Scientist: The target is a polyketide cyclase from Actinomycetota. Its site is a largely hydrophobic helical stretch with basic residues at one end, bordered by loops and strands. The binder is an 81-residue helical minibinder.

Target sequence: MARYVGTVQSNRPADEVFEDLADFTSVAQWDPGVASCEHTGGRKGEVGCRFHVVQDTTGPDIGIDYAITEIEHPRRVVLRGTNAWLVSIDVIVVEPTATGCEVTYDATIKLKGPLALADPLMSLGLKRIGAKAKKGLTDHVNA

Starting binder: MTPEQRRVYDQNRELARAFGIDPDNPGAGGDRLERLSAEQLERYKDMHLALFRAFGVSPDSPLYQASARFFERLIAEAEAQ

Folding the sequences together gives this model.
């Protein structure tokens, strides 16, 4: 299991930034680890909206199916991603500030079954991946 | 865990300690994969893949192969330093 929490600042309005990020197809624009993200079902901006994310690897495709499980417009969304090997819980919070907004991305990735806590060095790899995603998120919300 | 899974789990934790990493709090004190030598990364790759096999992750699976390539890239970067 690995957790990453990143906080970034934006000079754009909170509601605008939130609605962009809550449409999770945007993740392909800012997360360098994501090759593509397609809306696959449900209504955008609502609980039950579903997406298929393809991870950018040099090997075989790794897909993750996400669904919005909680959403509180225009401030907070929770997405749950799953495939055969893992569960991801991604929480995005956008808070207004005097100069724009502050975005917090809180991601937890857990391998399924007893493998979940078996490799402490894996968390360092996931932290490296999260740090690269934070830069992409920062650039995206300030574009 | 089976006895085999426990042995590989324990070996993985001992490897982290040998690298100076607390297996119960990895990342504390600025722990980073970039600080490991290519030789240390090879050892970690081998142990990580052994852990996957012990827990039933096939060498043919996308997860196993993507993990192997992740380490191969890190090792190549470390050798280029």
């Amino acid at each position: 299991m690995a957790r990453y929490v990143g906080t970034v600042q934006s000079n754009r309005p909170a509601d605008e930034v939130f609605e962009d990020l809550a449409d999770f197809t945007s993740v392909a624009q800012w997360d360098p680890g994501v090759a593509s993200c397609e809306h696959t079902g449900g209504r955008k901006g609502e609980v039950g909206c579903r997406f298929h994310v393809v991870q950018d690897t040099t090997g075989p495709d790794i897909g993750i199916d996400y669904a919005i499980t909680e959403i509180e417009h225009p401030r907070r969304v929770v997405l749950r991603g799953t495939n055969a090997w893992l569960v991801s819980i991604d929480v995005i919070v956008v808070e207004p500030t005097a100069t724009g907004c502050e975005v917090t991305y809180d991601a937890t990735i857990k391998l399924k079954g007893p493998l979940a806590l078996a490799d402490p060095l894996m968390s360092l790899g996931l932290k490296r991946i999260g740090a690269k995603a934070k830069k992409g998120l920062t650039d995206h919300v300030n574009a | 865990m089976t006895p085999e899974q426990r042995r590989v789990y324990d070996q993985n934790r001992e490897l982290a300690r040998a690298f100076g990493i607390d297996p119960d709090n990895p990342g504390a004190g600025g722990d980073r994969l970039e600080r490991l030598s290519a030789e240390q990364l090879e050892r970690y790759k081998d142990m990580h893949l052994a852990l996957f096999r012990a827990f039933g992750v096939s060498p043919d699976s996308p997860l196993y192969q993507a993990s192997a390539r992740f380490f191969e890239r890190l090792i190549a970067e470390a050798e280029a330093q």

How do the two meet?

Colleague: At the start, binder helices 1 to 3 lie against the target's helical stretch, P114 to R128, while helix 4 reaches from the target's W85 and its T57 to P60 loop across to its R128. All the structures and binding effects we discuss are inferred by computation, not observed in experiments.

Scientist: What happens to the binder with Y9R in helix 1, L33W in helix 2 and R69Q in helix 4?

Colleague: That variant comes out behind in the prediction, so the start remains our baseline, the best design so far, on which each variant is built. The original residues rest on the target: Y9 on its A118, L33 on its L124 and G125, and R69 on its T58. Tryptophan may be too bulky there, but the variant cannot be placed reliably, and any of the replacements could be responsible.

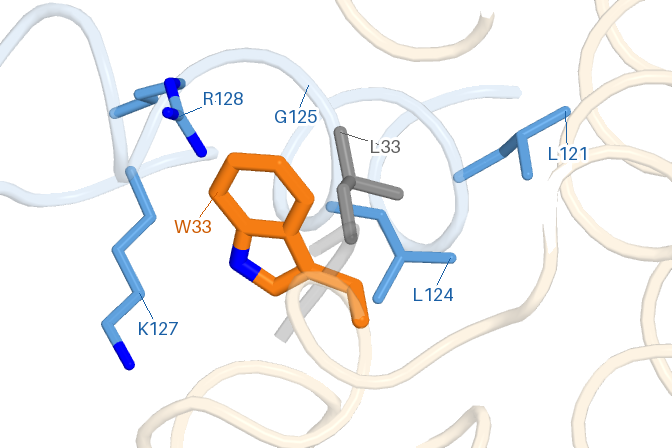
L33W near target L121, L124, G125 and R128, with the old side chain gray, the new one orange and target residues blue. Dashes in these pictures mark polar contacts in a single prediction; the text counts only contacts that most of the models share.

Scientist: What about E77D, in helix 4?

Colleague: It is predicted to bind far more tightly and becomes the baseline. Both acids form a salt bridge with target R128, but the binder shifts. Its Y9, R13 and I21 gain target P114, L117 and P120 respectively, while N12 leaves target D119, and A16 and F19 leave target L121. The shorter acid may favor this new seating.

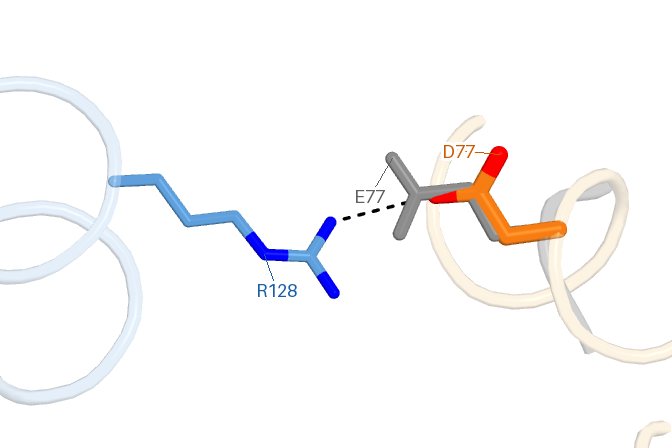
E77D beside target R128, with the old binder laid onto the new pose.

Scientist: And L63F, early in helix 4?

Colleague: The predicted effect is strongly negative. Either side chain lies against target W85, but the binder moves again, losing its new contacts with target P114 and L117 as I21 and D31 settle on target L124. Perhaps, in this setting, the larger ring fits only by dislodging helix 1.

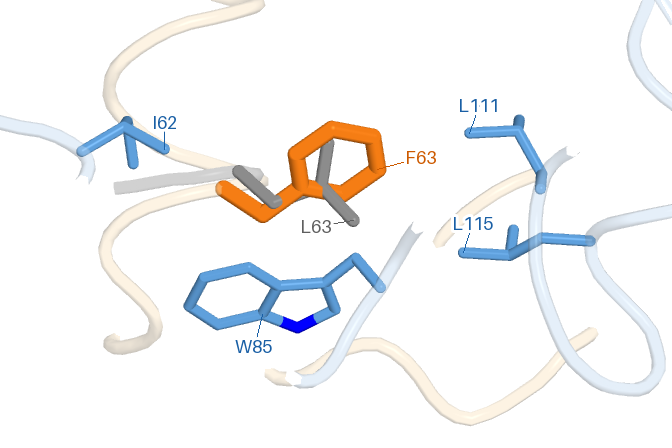
L63F among target I62, W85, L111 and L115.

Scientist: How do I21S and P23A in the first loop fare, together with G30K in helix 2?

Colleague: They are expected to hurt. S21 only grazes target P120, where isoleucine rested, and A23 loses proline's faint touch on target L117. Unlike glycine, K30 lies along target S123, L124 and K127, but binder G27 loses its backbone hydrogen bond to target S123, and P26 trades target L117 and P120 for M1. The added contacts may not repay that disturbance.

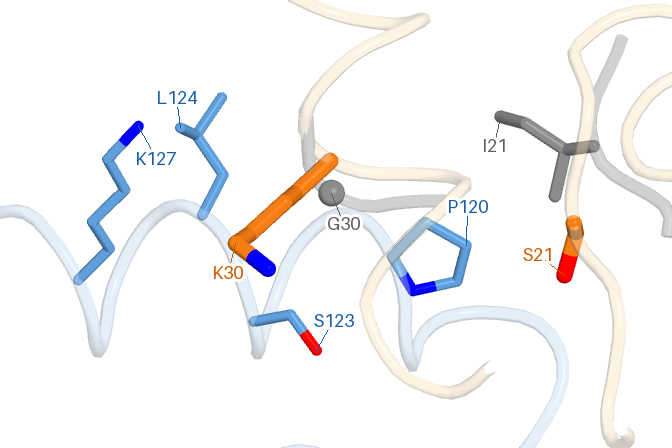
G30K and I21S with target P120, S123, L124 and K127.

Scientist: What does reversing a charge in helix 1 with R13E do?

Colleague: Predicted binding is about the same, so R13 stays. Both side chains lean on target L117, with small rearrangements elsewhere. That suggests the contact uses their hydrocarbon stems and cares little about the charge at the tip.

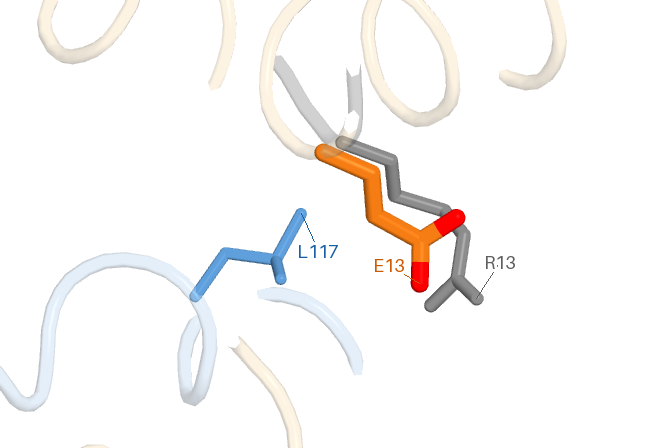
R13E next to target L117.

Scientist: Suppose N12Y in helix 1 comes with L63F and D77E in helix 4.

Colleague: This variant comes out ahead in the prediction, and all three replacements enter the baseline. N12 only brushed target L117, whereas Y12 packs against it and hydrogen-bonds to its backbone. F63 now reaches target L111 and M122 as well as W85, a hydrophobic cluster suited to an aromatic ring, and E77 keeps the bridge to target R128. No single replacement can take the credit. Since L63F alone fared badly and D77E undoes an earlier gain, their effects appear to depend on context.

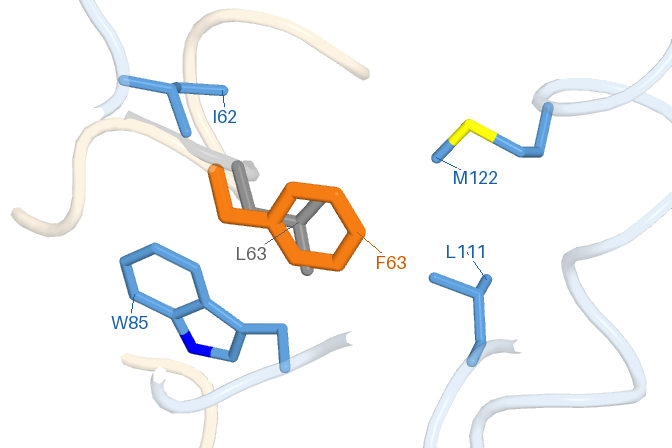
L63F with target I62, W85, L111 and M122.

Scientist: What about G30M on its own, in helix 2?

Colleague: It is predicted to diminish binding. Glycine hardly meets the target, while methionine spreads over target S123, L124 and K127. As in the variant with lysine here, binder G27 loses its hydrogen bond to target S123, so a long side chain probably keeps the backbone from approaching closely.

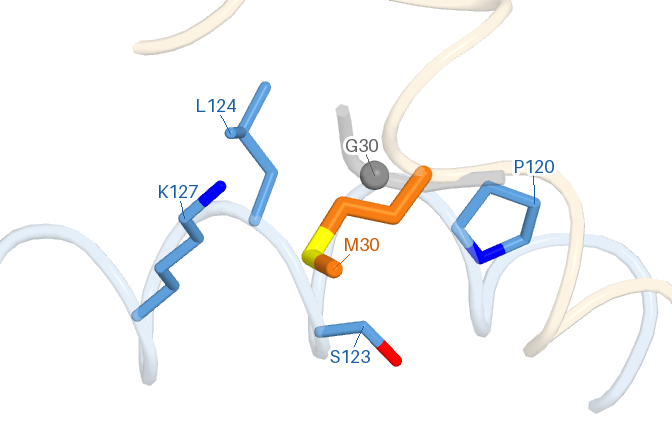
G30M near target P120, S123, L124 and K127.

Scientist: And Y9S in helix 1, V57L in the loop after helix 3, and F70A in helix 4?

Colleague: Together they are predicted to bind much more weakly. S9 loses target P114 and scarcely reaches L117, while L57 keeps target W85 but drops L115. F70 covered target L121, L124, G125 and R128, of which alanine retains only L121. Removing two aromatic rings likely uncovers hydrophobic surface, though their separate costs are unknown.

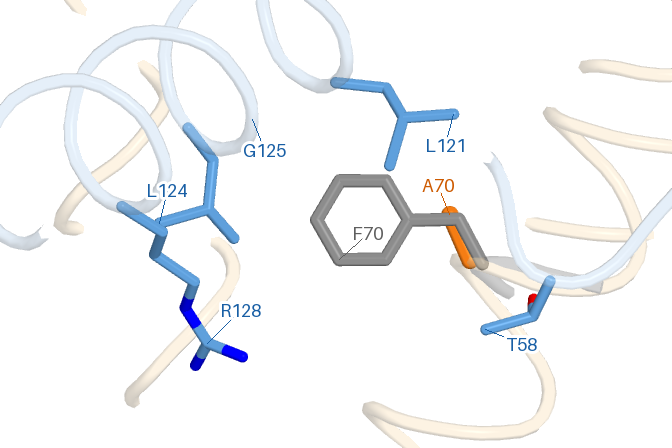
F70A with target T58, L121, L124, G125 and R128.

Scientist: How does E77L, a hydrophobic replacement in helix 4, compare?

Colleague: It falls behind in the prediction. Leucine cannot form glutamate's salt bridge and only skims target R128. Both acids make that bridge, which points to negative charge as the useful feature here.

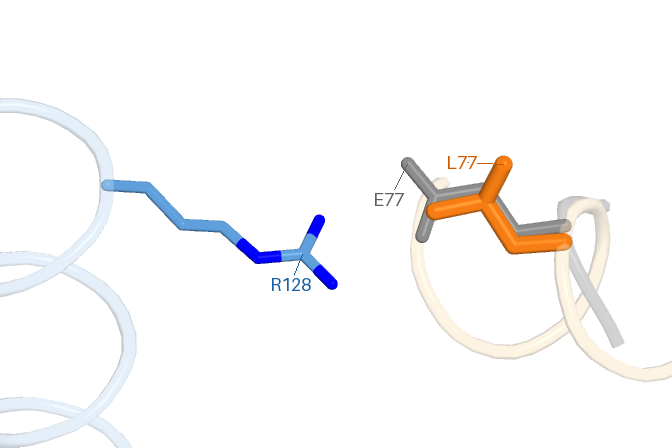
E77L beside target R128.

Scientist: What about H48T, in helix 3?

Colleague: It is expected to help, and T48 joins the baseline. Histidine sat against target A118 and L121, whereas threonine just grazes A118. Binder F70 gains a backbone hydrogen bond to target T58, and Y12 loses its bond to target L117. A smaller residue may relieve crowding, but the contacts alone do not explain the gain.

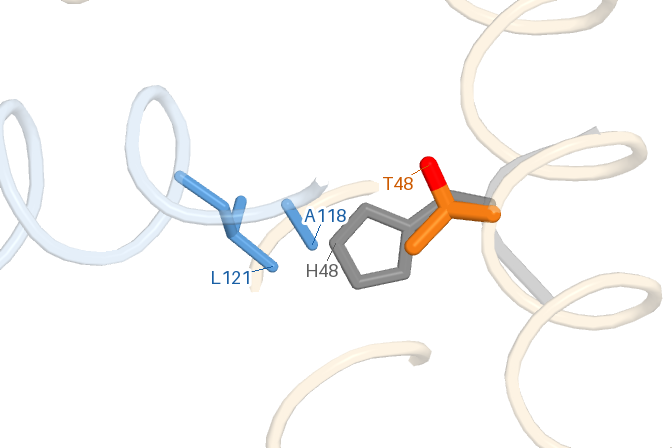
H48T near target A118 and L121.

Scientist: And S67L, within helix 4?

Colleague: The predicted effect is negative. Leucine makes no more of target L121 than serine's marginal contact, while binder P26 loses target D119 and F70 loses its bond to target T58. The extra bulk may nudge neighbors without adding useful packing.

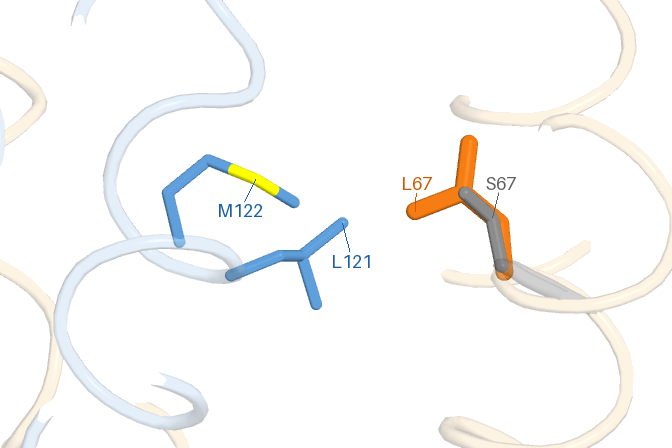
S67L near target L121 and M122.

Scientist: What does I21L do in the first loop?

Colleague: The prediction is essentially level, so the baseline keeps I21. Its faint contact with target P120 disappears, as does the bond from binder F70 to target T58. Neither seems to contribute much.

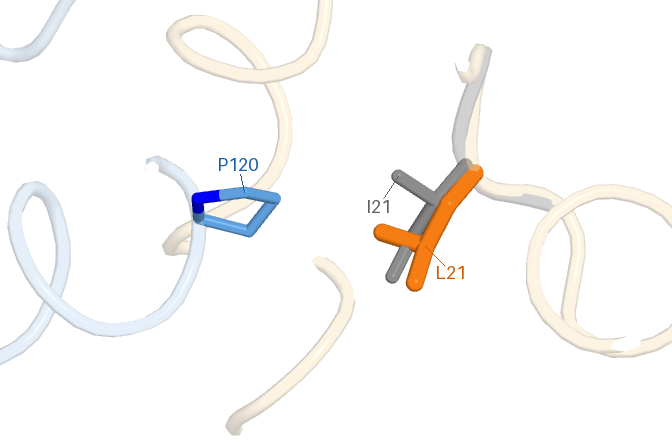
I21L beside target P120.

Scientist: How about P62F, F70Y and F71Y, all in helix 4?

Colleague: That variant lands far behind in the prediction, with no dependable placement on the target. In the baseline, P62 sits on target P60 and W85, and both phenylalanines meet target L121, with F70 extending over L124, G125 and R128. Burying tyrosine hydroxyls there could be costly, as could replacing the compact proline at the helix start, but the causes cannot be separated.

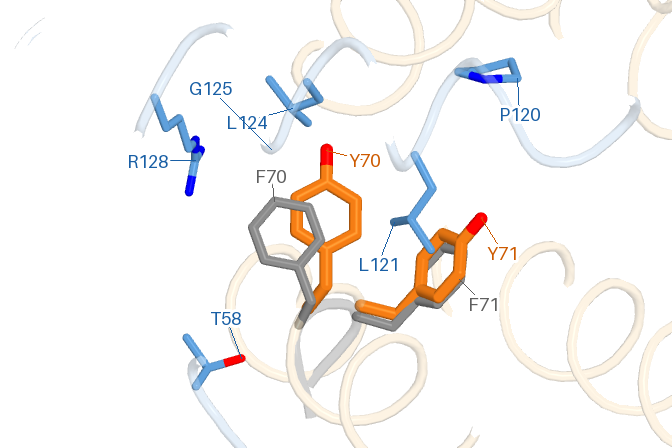
F70Y and F71Y near target L121, L124, G125 and R128, with the variant laid onto the earlier design's pose.

Scientist: And R13K in helix 1, with T48D and F55K in helix 3?

Colleague: They are expected to hurt badly, and the new contacts are again too uncertain to describe. Beforehand, R13 meets target L117, T48 brushes target A118 and F55 rests on target P114. That surface is nonpolar, so the new charges at binder positions 48 and 55 are plausible culprits.

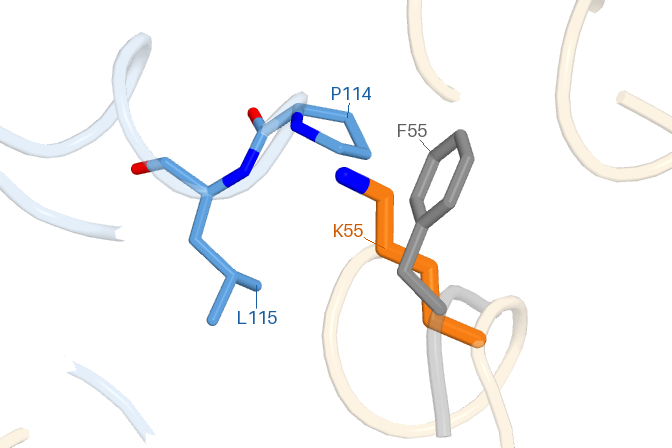
F55K near target P114 and L115, with the variant laid onto the earlier design's pose.

Scientist: What happens with Y12L, in helix 1?

Colleague: It is predicted to boost binding and becomes the baseline. Leucine keeps tyrosine's contact with target L117, although binder P26 loses that residue and F70 loses its bond to target T58. Tyrosine's own hydrogen bond was already gone, so a smaller, fully nonpolar side chain may suit the spot better. No added contact accounts for the gain.

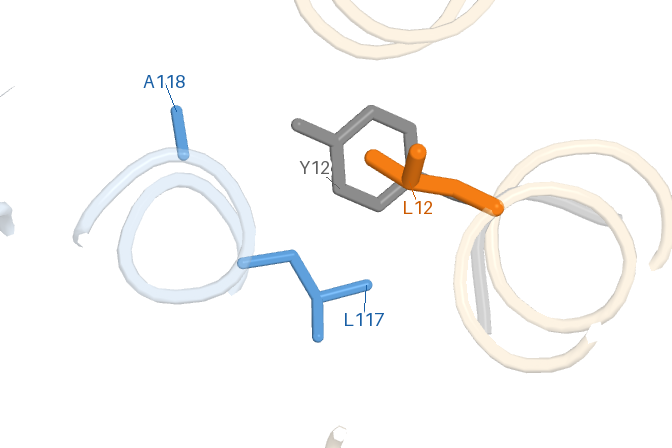
Y12L next to target L117 and A118.

Scientist: What about S67P, in helix 4?

Colleague: Predicted binding is far weaker. Proline, like serine, hardly reaches target L121, but binder L51 loses target L117 and P62 loses target W85. Proline lacks the backbone hydrogen that a helix uses for bonding, so it probably distorts this one.

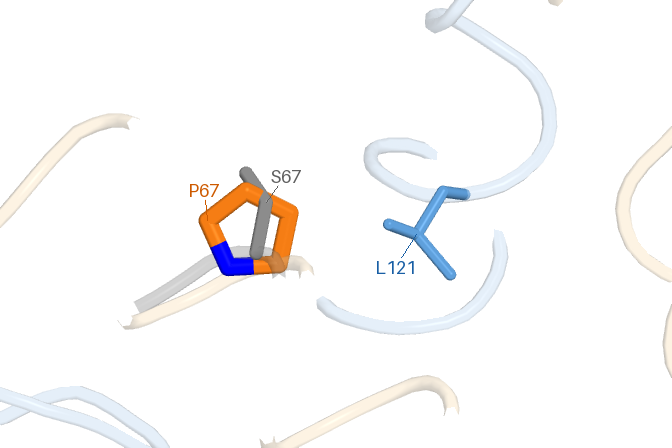
S67P beside target L121.

Scientist: And A66L, R73N and E77N, along the same helix?

Colleague: Their predicted effect is large and negative. L66 adds target I62 to alanine's contact with T57, and binder R69 gains a hydrogen bond to target T58, but neither asparagine holds on to the target. R73's contact with target T58 goes, along with E77's bridge to target R128. Those losses may outweigh any relief from removing R73's positive charge near that same arginine.

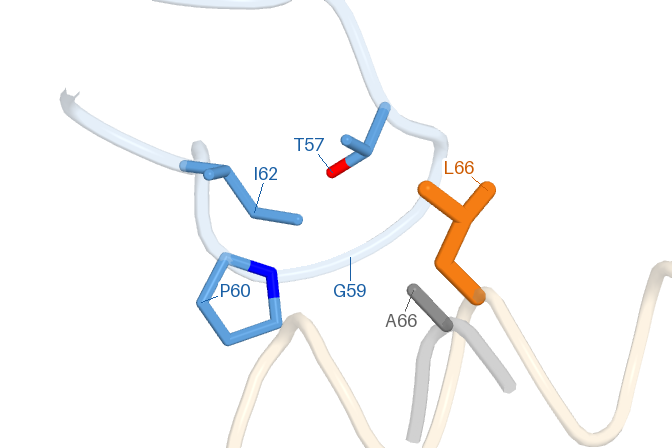
A66L among target T57, G59, P60 and I62.

Scientist: How does Y44N in helix 3 fare?

Colleague: It makes no clear difference to the prediction, and Y44 stays. In this baseline, tyrosine only skirts target L117 and P120, so little seems lost when asparagine fails to reach them.

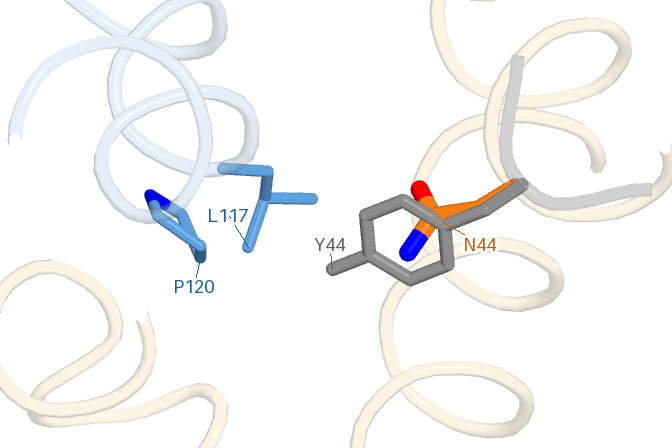
Y44N near target L117 and P120.

Scientist: And A66D, in helix 4?

Colleague: It is predicted to bind more weakly, so A66 stays. Aspartate keeps alanine's contact with target T57 and adds a hydrogen bond to it, while binder P62 gains target I62. Stripping water from a charged group may cost more than that bond returns.

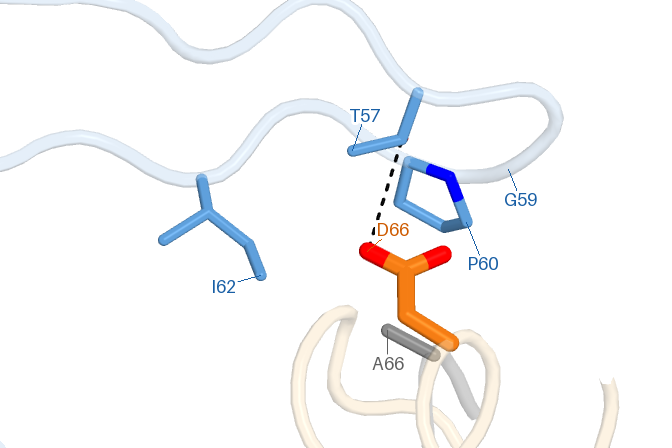
A66D with target T57, G59, P60 and I62.

Scientist: Which design is best overall?

Colleague: The baseline reached with Y12L, which differs from the start by N12L, H48T and L63F. It comes out far ahead of the start in the prediction, with a confidently modelled interface.

Its sequence is: MTPEQRRVYDQLRELARAFGIDPDNPGAGGDRLERLSAEQLERYKDMTLALFRAFGVSPDSPFYQASARFFERLIAEAEAQ

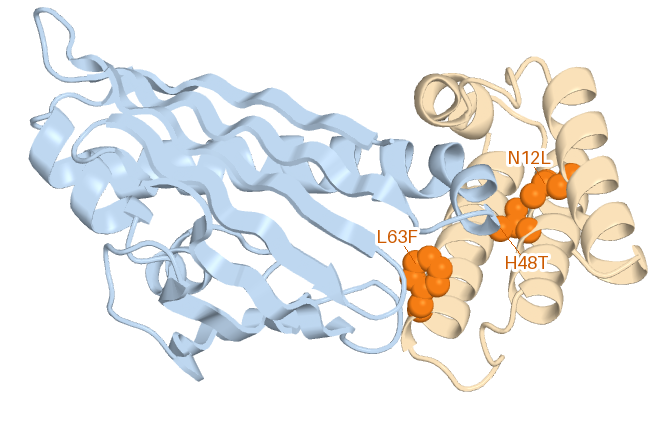
The whole final complex, with the target pale blue, the binder pale orange and side chains that differ from the start as orange spheres.

Scientist: So what does this target want from a binder?

Colleague: The predictions favor broad hydrophobic coverage with acids at the edge. On binder helix 4, F63 fits target W85, L111 and M122, though only in a suitable sequence context, while F70, F71 and L74 cover the patch around target L121 and L124. Binder Y9, L12, L51, F52 and F55 supply aromatic and aliphatic surfaces for target P114 to A118. Binder E34 and E77 pair with target R128, and D31 with target K127.

They also favor small binder residues at G30, T48, A66 and S67, whereas positions 13, 21 and 44 tolerate the single replacements tried. They argue against long side chains at 30, leucine or proline at 67, aspartate at 66 and losing the acid at 77. Less certainly, since those replacements come in groups, they discourage removing the interface's central aromatic rings or putting charges against the target's nonpolar patch.